Q: The target is a BIG2 domain-containing protein from a Marinimicrobia bacterium, with this sequence: MKYLKIYLYLPFLLSSLFLSCEDKNASYIQVPSSIVITPVNSILKPNESIQLYSLVIDKNNSKIDEPEVVWSSTNELVASVNQKGLVTTKSKGSVTIIATVGTIQGMAEIVVSTTRRRVLSEMFTSST

The starting binder is a nanobody: QVQLVESGGGLVQAGDSLRLACAASGITFSSYAMGWFRQAPGKEREYIARIFAITGKTYYADSVKGRYTISRDNAKNTAYLQMNSLKPEDTANYYCAASDRYVGLRTEEEYDYWGQGTQVTVSS

Modelled complex:
């Protein structure tokens, strides 16, 4: 009974296929694990802006699209951040910008300086 | 004893507007993201829209984007779905749902609490 032996093994293989399909469906639910902010370090003058980007990664090292990211600044007097991650600098100092998803956080550092080294080649090319 | 109760469904004509409400009890409403789903006869339940708890940020399925607006009133423990330019294909049973998640919320399994639904019928 060659066909019967195939059927006996086939239920085992079908059981494995059903578990695989259900695992596929179960893995659709993402659990946040980490947040990466880019750029992670920036130096700006007062009254400048920089757009920060967050990458939220789940426990399977996959990107999470459209997370609820709450942006905050540790010192609003130095720099503020809006809900889209746009930083606006105000006064000299250092500040940490935090992106939060539930209990998971990522951090970026902003240094606001009234002096920085001039890039001579950039000055010649941009000052037409 | 969590309850979500939808209201505002009914029979309307194509091109009409309708506002659904979802009254919540038994949860700290301001801590819950809210979503709307719909189920047409013989079809799977379809994600429509969601609104996050902390930021109030909203997202929409492509099928309703530009026509539907989700909103919330934390003082009234109520979520809303404003539906404009209604079409016969919008005919469905509409469900609200609640979740304490901060990510995803495009699938039924991501929501913990569900309403019983309110029927919307759009005649041509």
């Amino acid at each position: 009974m060659k066909y019967l032996k195939i059927y006996l093994y086939l239920p085992f293989l079908l059981s494995s296929l059903f578990l695989s399909c259900e695992d596929k469906n179960a893995s659709y639910i993402q659990v946040p694990s980490s947040i990466v902010i880019t750029p992670v370090n920036s130096i700006l003058k007062p009254n400048e802006s920089i757009q920060l980007y967050s990458l939220v990664i789940d426990k399977n090292n996959s990107k999470i699209d459209e997370p609820e990211v709450v942006w905050s600044s540790t010192n609003e007097l130095v720099a503020s951040v809006n809900q889209k991650g746009l930083v606006t600098t105000k006064s000299k100092g250092s500040v940490t910008i935090i992106a939060t998803v539930g209990t998971i956080q990522g951090m970026a550092e902003i240094v606001v300086s009234t002096t920085r080294r001039r890039v001579l080649s950039e000055m010649f090319t941009s000052s037409t | 004893q969590v309850q979500l109760v939808e209201s505002g469904g009914g029979l309307v004509q194509a091109g009409d507007s309708l506002r659904l409400a979802c009254a919540a009890s038994g949860i700290t409403f301001s801590s819950y993201a809210m979503g709307w789903f719909r189920q047409a006869p013989g079809k799977e339940r379809e994600y429509i829209a969601r609104i996050f708890a902390i930021t109030g940020k909203t997202y929409y399925a492509d099928s309703v984007k530009g026509r539907y607006t989700i909103s919330r009133d934390n003082a009234k423990n109520t979520a809303y779905l404003q539906m404009n330019s209604l079409k016969p294909e919008d005919t469905a049973n509409y469900y609200c749902a609640a979740s304490d998640r901060y990510v995803g919320l495009r699938t039924e399994e991501e929501y913990d609490y569900w309403g019983q639904g309110t029927q919307v019928t759009v005649s041509s």

Where do they meet?

A: The nanobody's CDR2 and CDR3 loops face the target's stretch from Ile64 to Val70, which includes the acidic Glu66 and Glu68, and its neighbouring segments Tyr28 to Pro32 and Thr100 to Gly102. Numbering is sequential along each chain. All structures and outcomes here are computed, not measured. Each round mutates the nanobody and is compared with the incumbent, the best design so far.

Q: What comes of Tyr59Arg in CDR2 with Val103Leu in CDR3?

A: Predicted affinity holds steady, and the starting design stays. Arg59 forms a salt bridge with target Glu66, Leu103 additionally reaches target Gln30, and binder Phe52 meets target Pro67. However, binder Arg106 loses its own bridge to Glu66, which may cancel those gains.

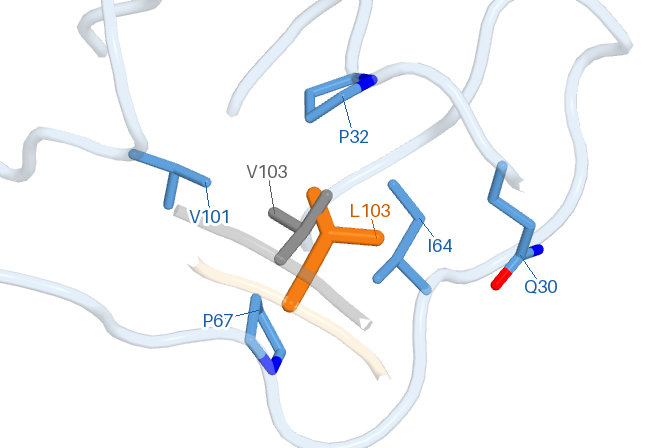
Val103Leu near target Gln30, Pro32, Ile64 and Pro67, with the old side chain gray, the new one orange and target residues blue. The close-ups each come from a single predicted structure, whose polar contacts are dashed; the text follows the consensus of the predictions, so the two can differ.

Q: And Val103Leu with Arg106Asn, both in CDR3?

A: The pair comes out far behind in the prediction, with no reliable placement on the target. Val103 sat against target Pro32, Ile64 and Pro67, while Arg106 bridged to Glu66. Leucine was tolerated in the previous pairing, so the lost charge is the likelier cause, though it is not isolated.

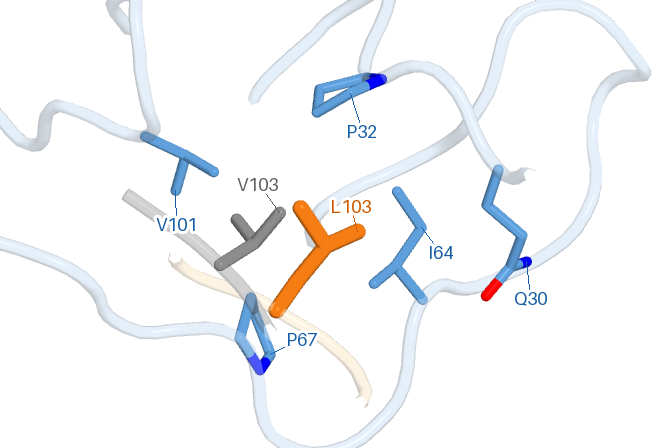
Val103Leu beside target Pro32, Ile64 and Pro67.

Q: What about Thr107Val in CDR3?

A: The prediction is level, so threonine stays. It only grazed target Tyr28, and the nonpolar valine fits more closely against that ring, apparently to little effect.

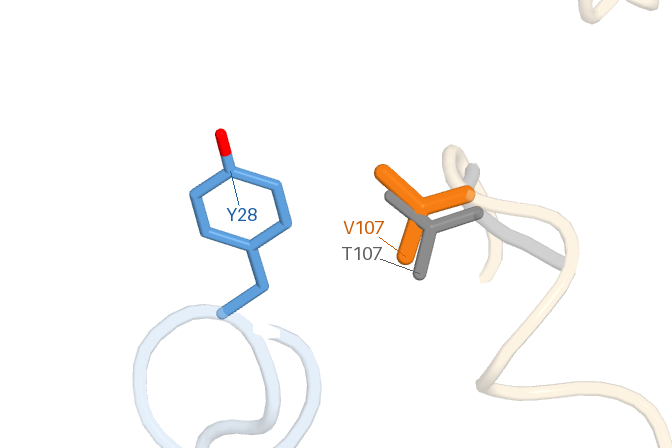
Thr107Val next to target Tyr28.

Q: How do Ile54Arg and Tyr59Ala fare together in CDR2?

A: Predicted affinity rises, and both enter the incumbent. Arg54 keeps isoleucine's backbone hydrogen bond to target Glu68 and its contacts with Glu68 and Val70, adding a salt bridge to Glu68. Ala59 gives up tyrosine's contact with target Glu66, but binder Arg106 now lies against that glutamate and Gly104 bonds to its backbone. Binder Val103 loses target Pro67. Neither mutation can be credited alone.

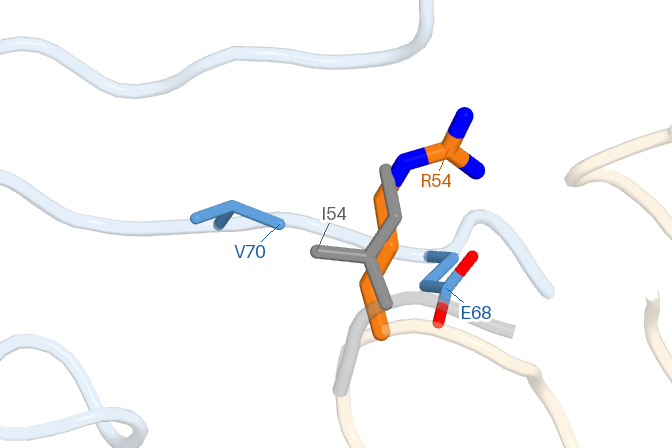
Ile54Arg with target Glu68 and Val70.

Q: What does Gly104Trp do in CDR3?

A: It comes out behind in the prediction. Tryptophan keeps glycine's backbone bond with target Glu66 and adds contact with Asp65 and Glu66. A bulky, mostly nonpolar ring may be a poor neighbour for these acidic residues.

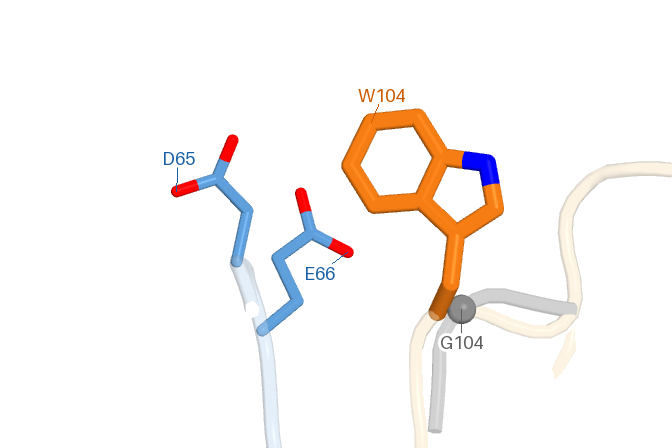
Gly104Trp alongside target Asp65 and Glu66.

Q: And Arg54Lys in CDR2?

A: Predicted affinity barely moves, and arginine stays. Lysine retains the backbone bond to target Glu68 and the contacts with Glu68 and Val70, but not the salt bridge, suggesting that this bridge contributes little.

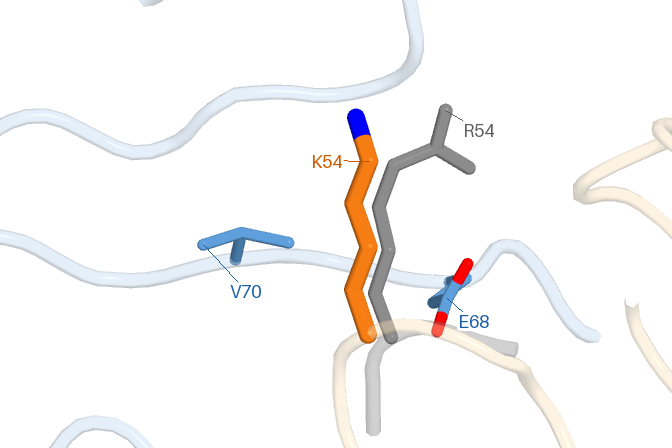
Arg54Lys near target Glu68 and Val70.

Q: What happens with Ala53Ile next door?

A: Predicted affinity falls sharply, and the complex becomes uncertain. Ala53 hydrogen-bonds to target Glu68 through its backbone. A larger, branched side chain may distort the turn that presents this bond.

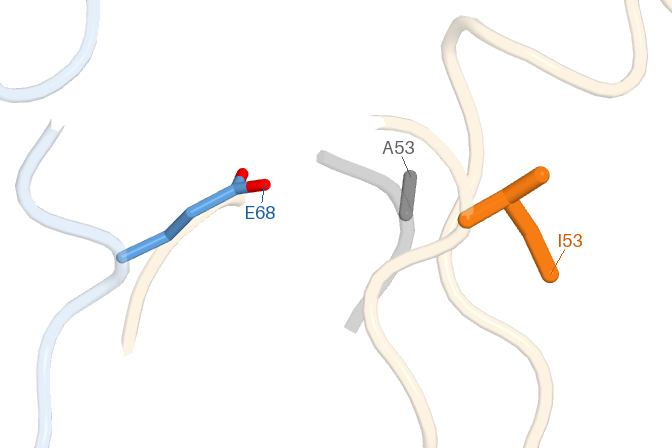
Ala53Ile by target Glu68.

Q: And Phe52Ser, also in CDR2?

A: It comes out far behind in the prediction, without a dependable binding arrangement. The phenylalanine ring rests against target Pro67 and Glu68, and small, polar serine presumably cannot supply that surface.

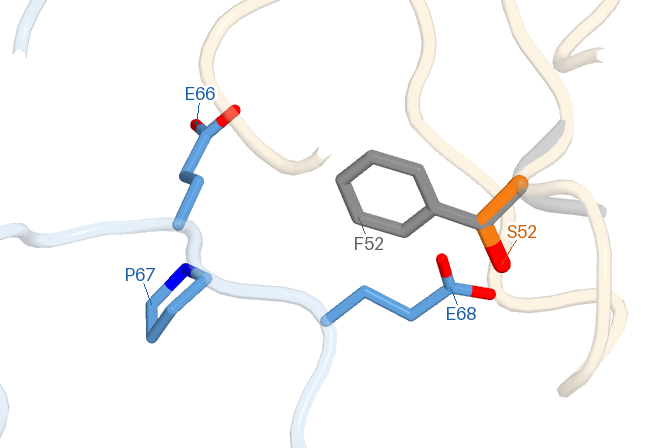
Phe52Ser, laid onto the earlier design's pose, with target Glu66, Pro67 and Glu68.

Q: How does Tyr102Pro in CDR3 fare?

A: It comes out ahead in the prediction and joins the incumbent. Proline keeps tyrosine's backbone bond with target Glu68 and its contacts with target Val101 and Gly102. It loses target Pro32, while binder Val103 regains Pro67. The ring may hold the loop in a shape suited to the site.

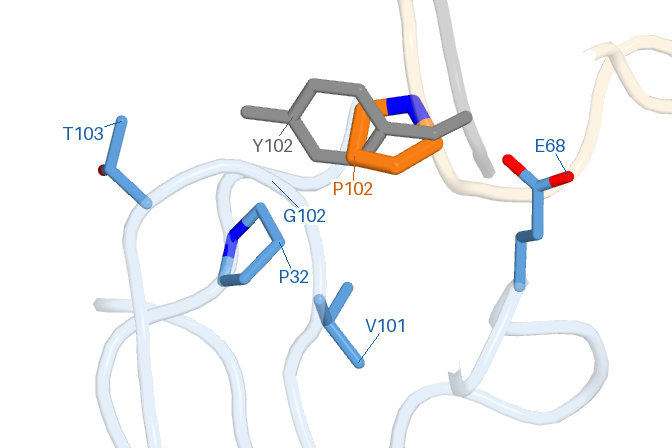
Tyr102Pro among target Pro32, Glu68, Val101 and Gly102.

Q: What about Gly104Asn in CDR3?

A: Predicted affinity rises, and asparagine is carried forward. Glycine's backbone bond with target Glu66 survives, and the new amide adds hydrogen bonds to target Gln30 and the Glu66 backbone. A compact, neutral, polar group seems to suit this spot.

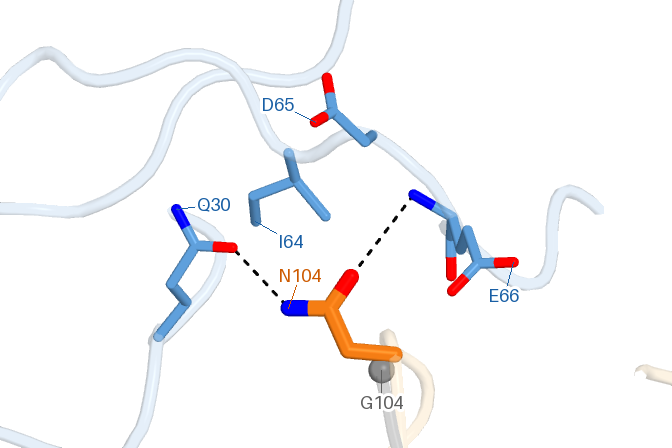
Gly104Asn with target Gln30, Asp65 and Glu66.

Q: And Phe52Glu in CDR2 with Arg106Ser in CDR3?

A: Predicted affinity falls steeply, and no trustworthy complex emerges. The pair removes both the ring against target Pro67 and Glu68 and the salt bridge to Glu66, while bringing negative charge to an acidic patch. Their shares cannot be separated.

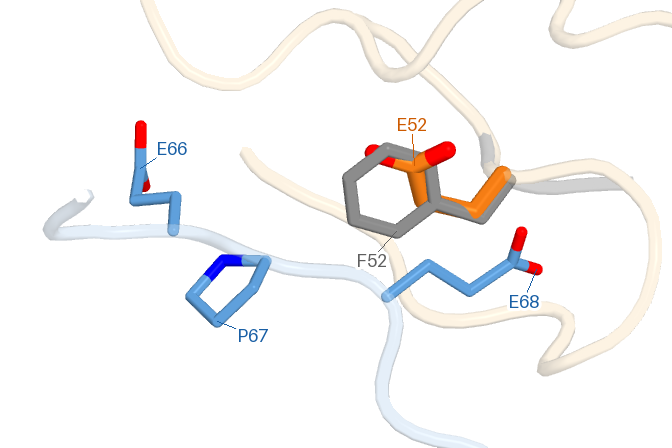
Phe52Glu, overlaid on the earlier design's pose, near target Glu66, Pro67 and Glu68.

Q: What does Pro102Asp do in CDR3?

A: This one comes out behind in the prediction. The backbone bond with target Glu68 remains, but proline's contacts with target Val101 and Gly102 disappear. Both tyrosine and proline covered that nonpolar surface, which a short carboxylate probably suits poorly.

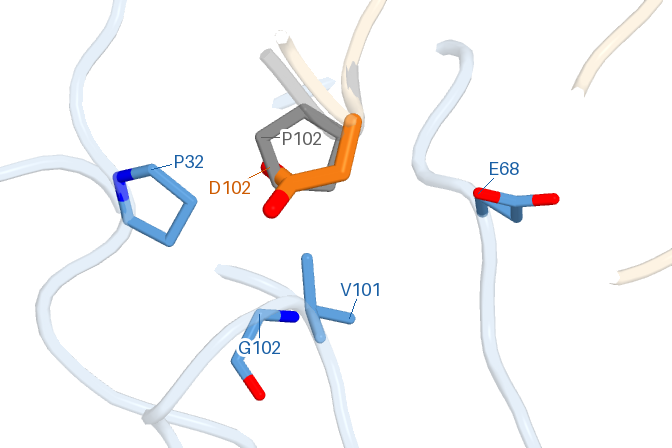
Pro102Asp near target Glu68, Val101 and Gly102.

Q: How about Phe52Ile in CDR2 with Arg101Tyr in CDR3?

A: Together they come out far behind in the prediction, leaving the nanobody's position unresolved. Phe52 lay against target Pro67 and Glu68, and Arg101 against target Ile29. Isoleucine may be no substitute for a flat ring, but the tyrosine could also be responsible.

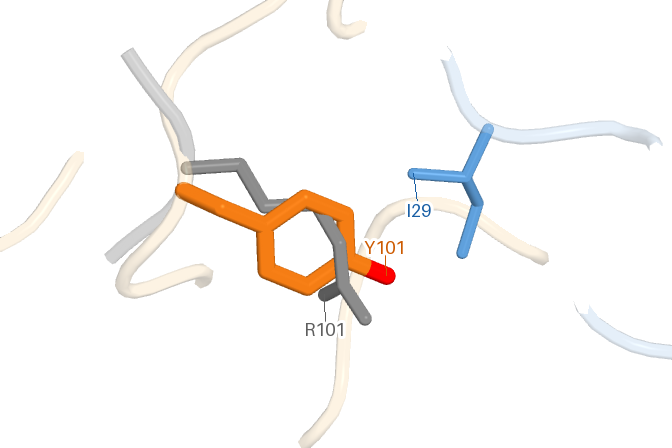
Arg101Tyr, placed on the earlier design's pose, beside target Ile29.

Q: And Arg101Leu alone?

A: Predicted affinity is essentially unchanged, and arginine stays. Leucine only brushes target Ile29 and Gln30, so arginine's charge and closer contact with Ile29 appear dispensable.

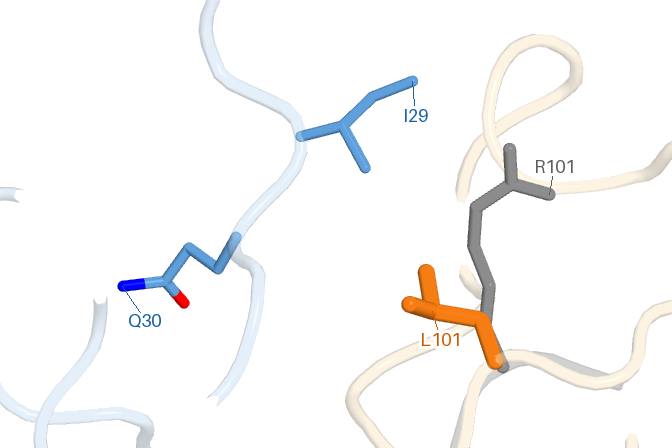
Arg101Leu near target Ile29 and Gln30.

Q: What comes of Arg106Tyr in CDR3?

A: Predicted affinity falls. Tyrosine still lies against target Glu66, but offers a hydrogen bond where arginine made a salt bridge. This points to a preference for positive charge here.

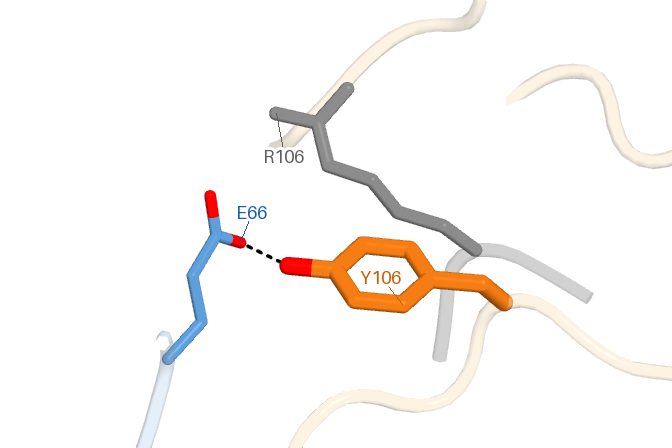
Arg106Tyr facing target Glu66.

Q: And Asn104Asp in the same loop?

A: It comes out behind in the prediction. Aspartate keeps the backbone bond with target Glu66 but loses both amide hydrogen bonds and places a like charge near that glutamate. Binder Arg101 gains a bond to the target's Gln30 backbone, evidently too little to compensate.

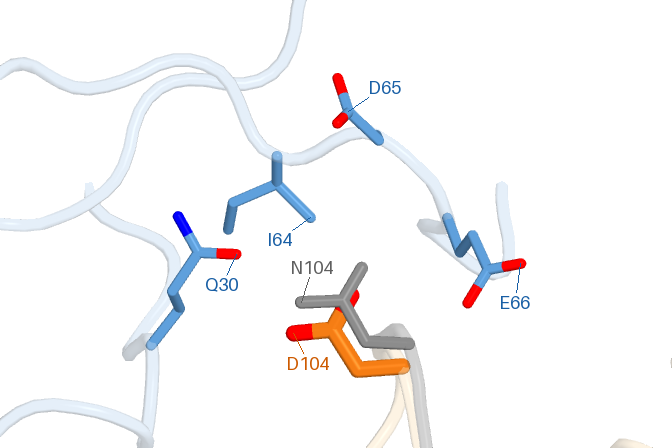
Asn104Asp with target Gln30, Asp65 and Glu66.

Q: What about Arg54Phe in CDR2?

A: The prediction is about even, so arginine remains. In this incumbent it already lacks its salt bridge. Phenylalanine loses contact with target Val70 but keeps the contact and backbone bond with Glu68, which seem to matter more than side-chain identity.

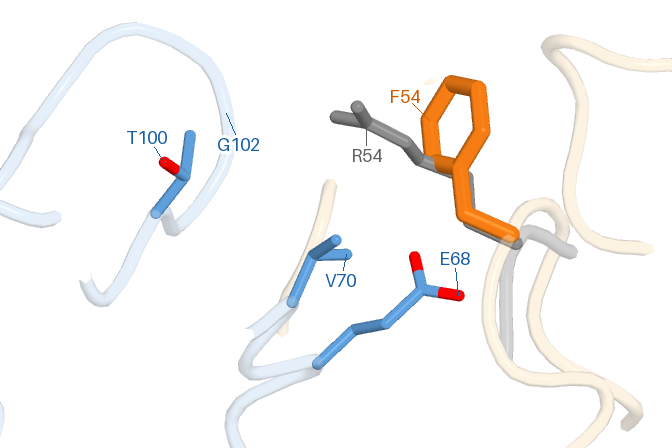
Arg54Phe beside target Glu68 and Val70.

Q: And Phe52Asn with Arg54Lys, both in CDR2?

A: Predicted affinity falls a long way, with no credible docked structure. Phe52 lay against target Pro67 and Glu68, and Arg54 against Glu68 and Val70. Lysine alone made little difference earlier, so losing the ring is the probable cause.

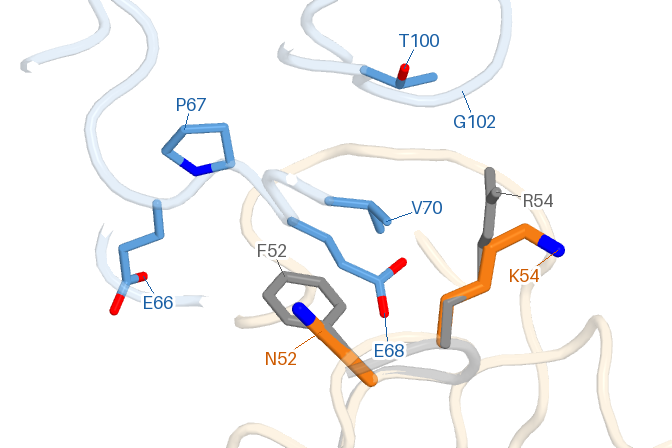
Phe52Asn and Arg54Lys, set onto the earlier design's pose, near target Pro67, Glu68 and Val70.

Q: Which design is best overall?

A: The one carrying Ile54Arg, Tyr59Ala, Tyr102Pro and Gly104Asn. It comes out far ahead of the start in the prediction, with a confidently modelled interface.

Its sequence is: QVQLVESGGGLVQAGDSLRLACAASGITFSSYAMGWFRQAPGKEREYIARIFARTGKTAYADSVKGRYTISRDNAKNTAYLQMNSLKPEDTANYYCAASDRPVNLRTEEEYDYWGQGTQVTVSS

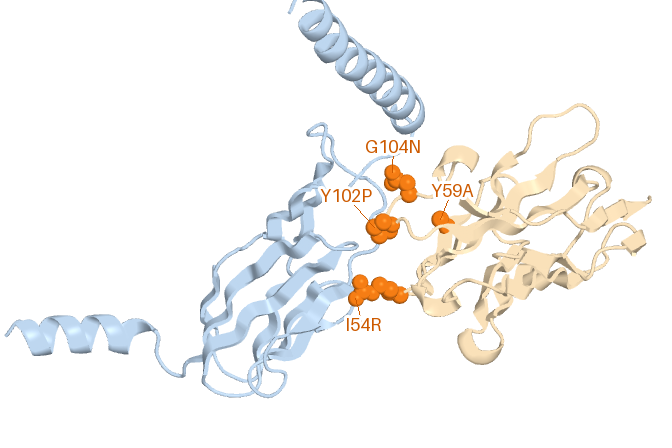
The whole final complex, with the target pale blue, the binder pale orange and side chains that differ from the start as orange spheres.

Q: What does this target want from a binder?

A: The predictions favor a close grip on target Glu66, Pro67 and Glu68. Binder Arg50 and Arg106 supply positive charge to Glu66, and Asn104 adds a neutral amide linking its backbone to Gln30. Glu68 takes backbone hydrogen bonds from binder positions 53 to 55 and 102, plus a side-chain bond from Thr55.

Around these, the predictions favor Phe52's aromatic ring against Pro67 and Glu68, a small residue at 53, and proline at 102 against target Val101 and Gly102. Nonpolar Val103 covers target Pro32, Ile64 and Pro67. Binder positions 54, 101 and 107 appear more forgiving.

They disfavor replacing Phe52, enlarging Ala53, removing the charge at 106, putting aspartate at 102 or 104, and putting a bulky ring at 104.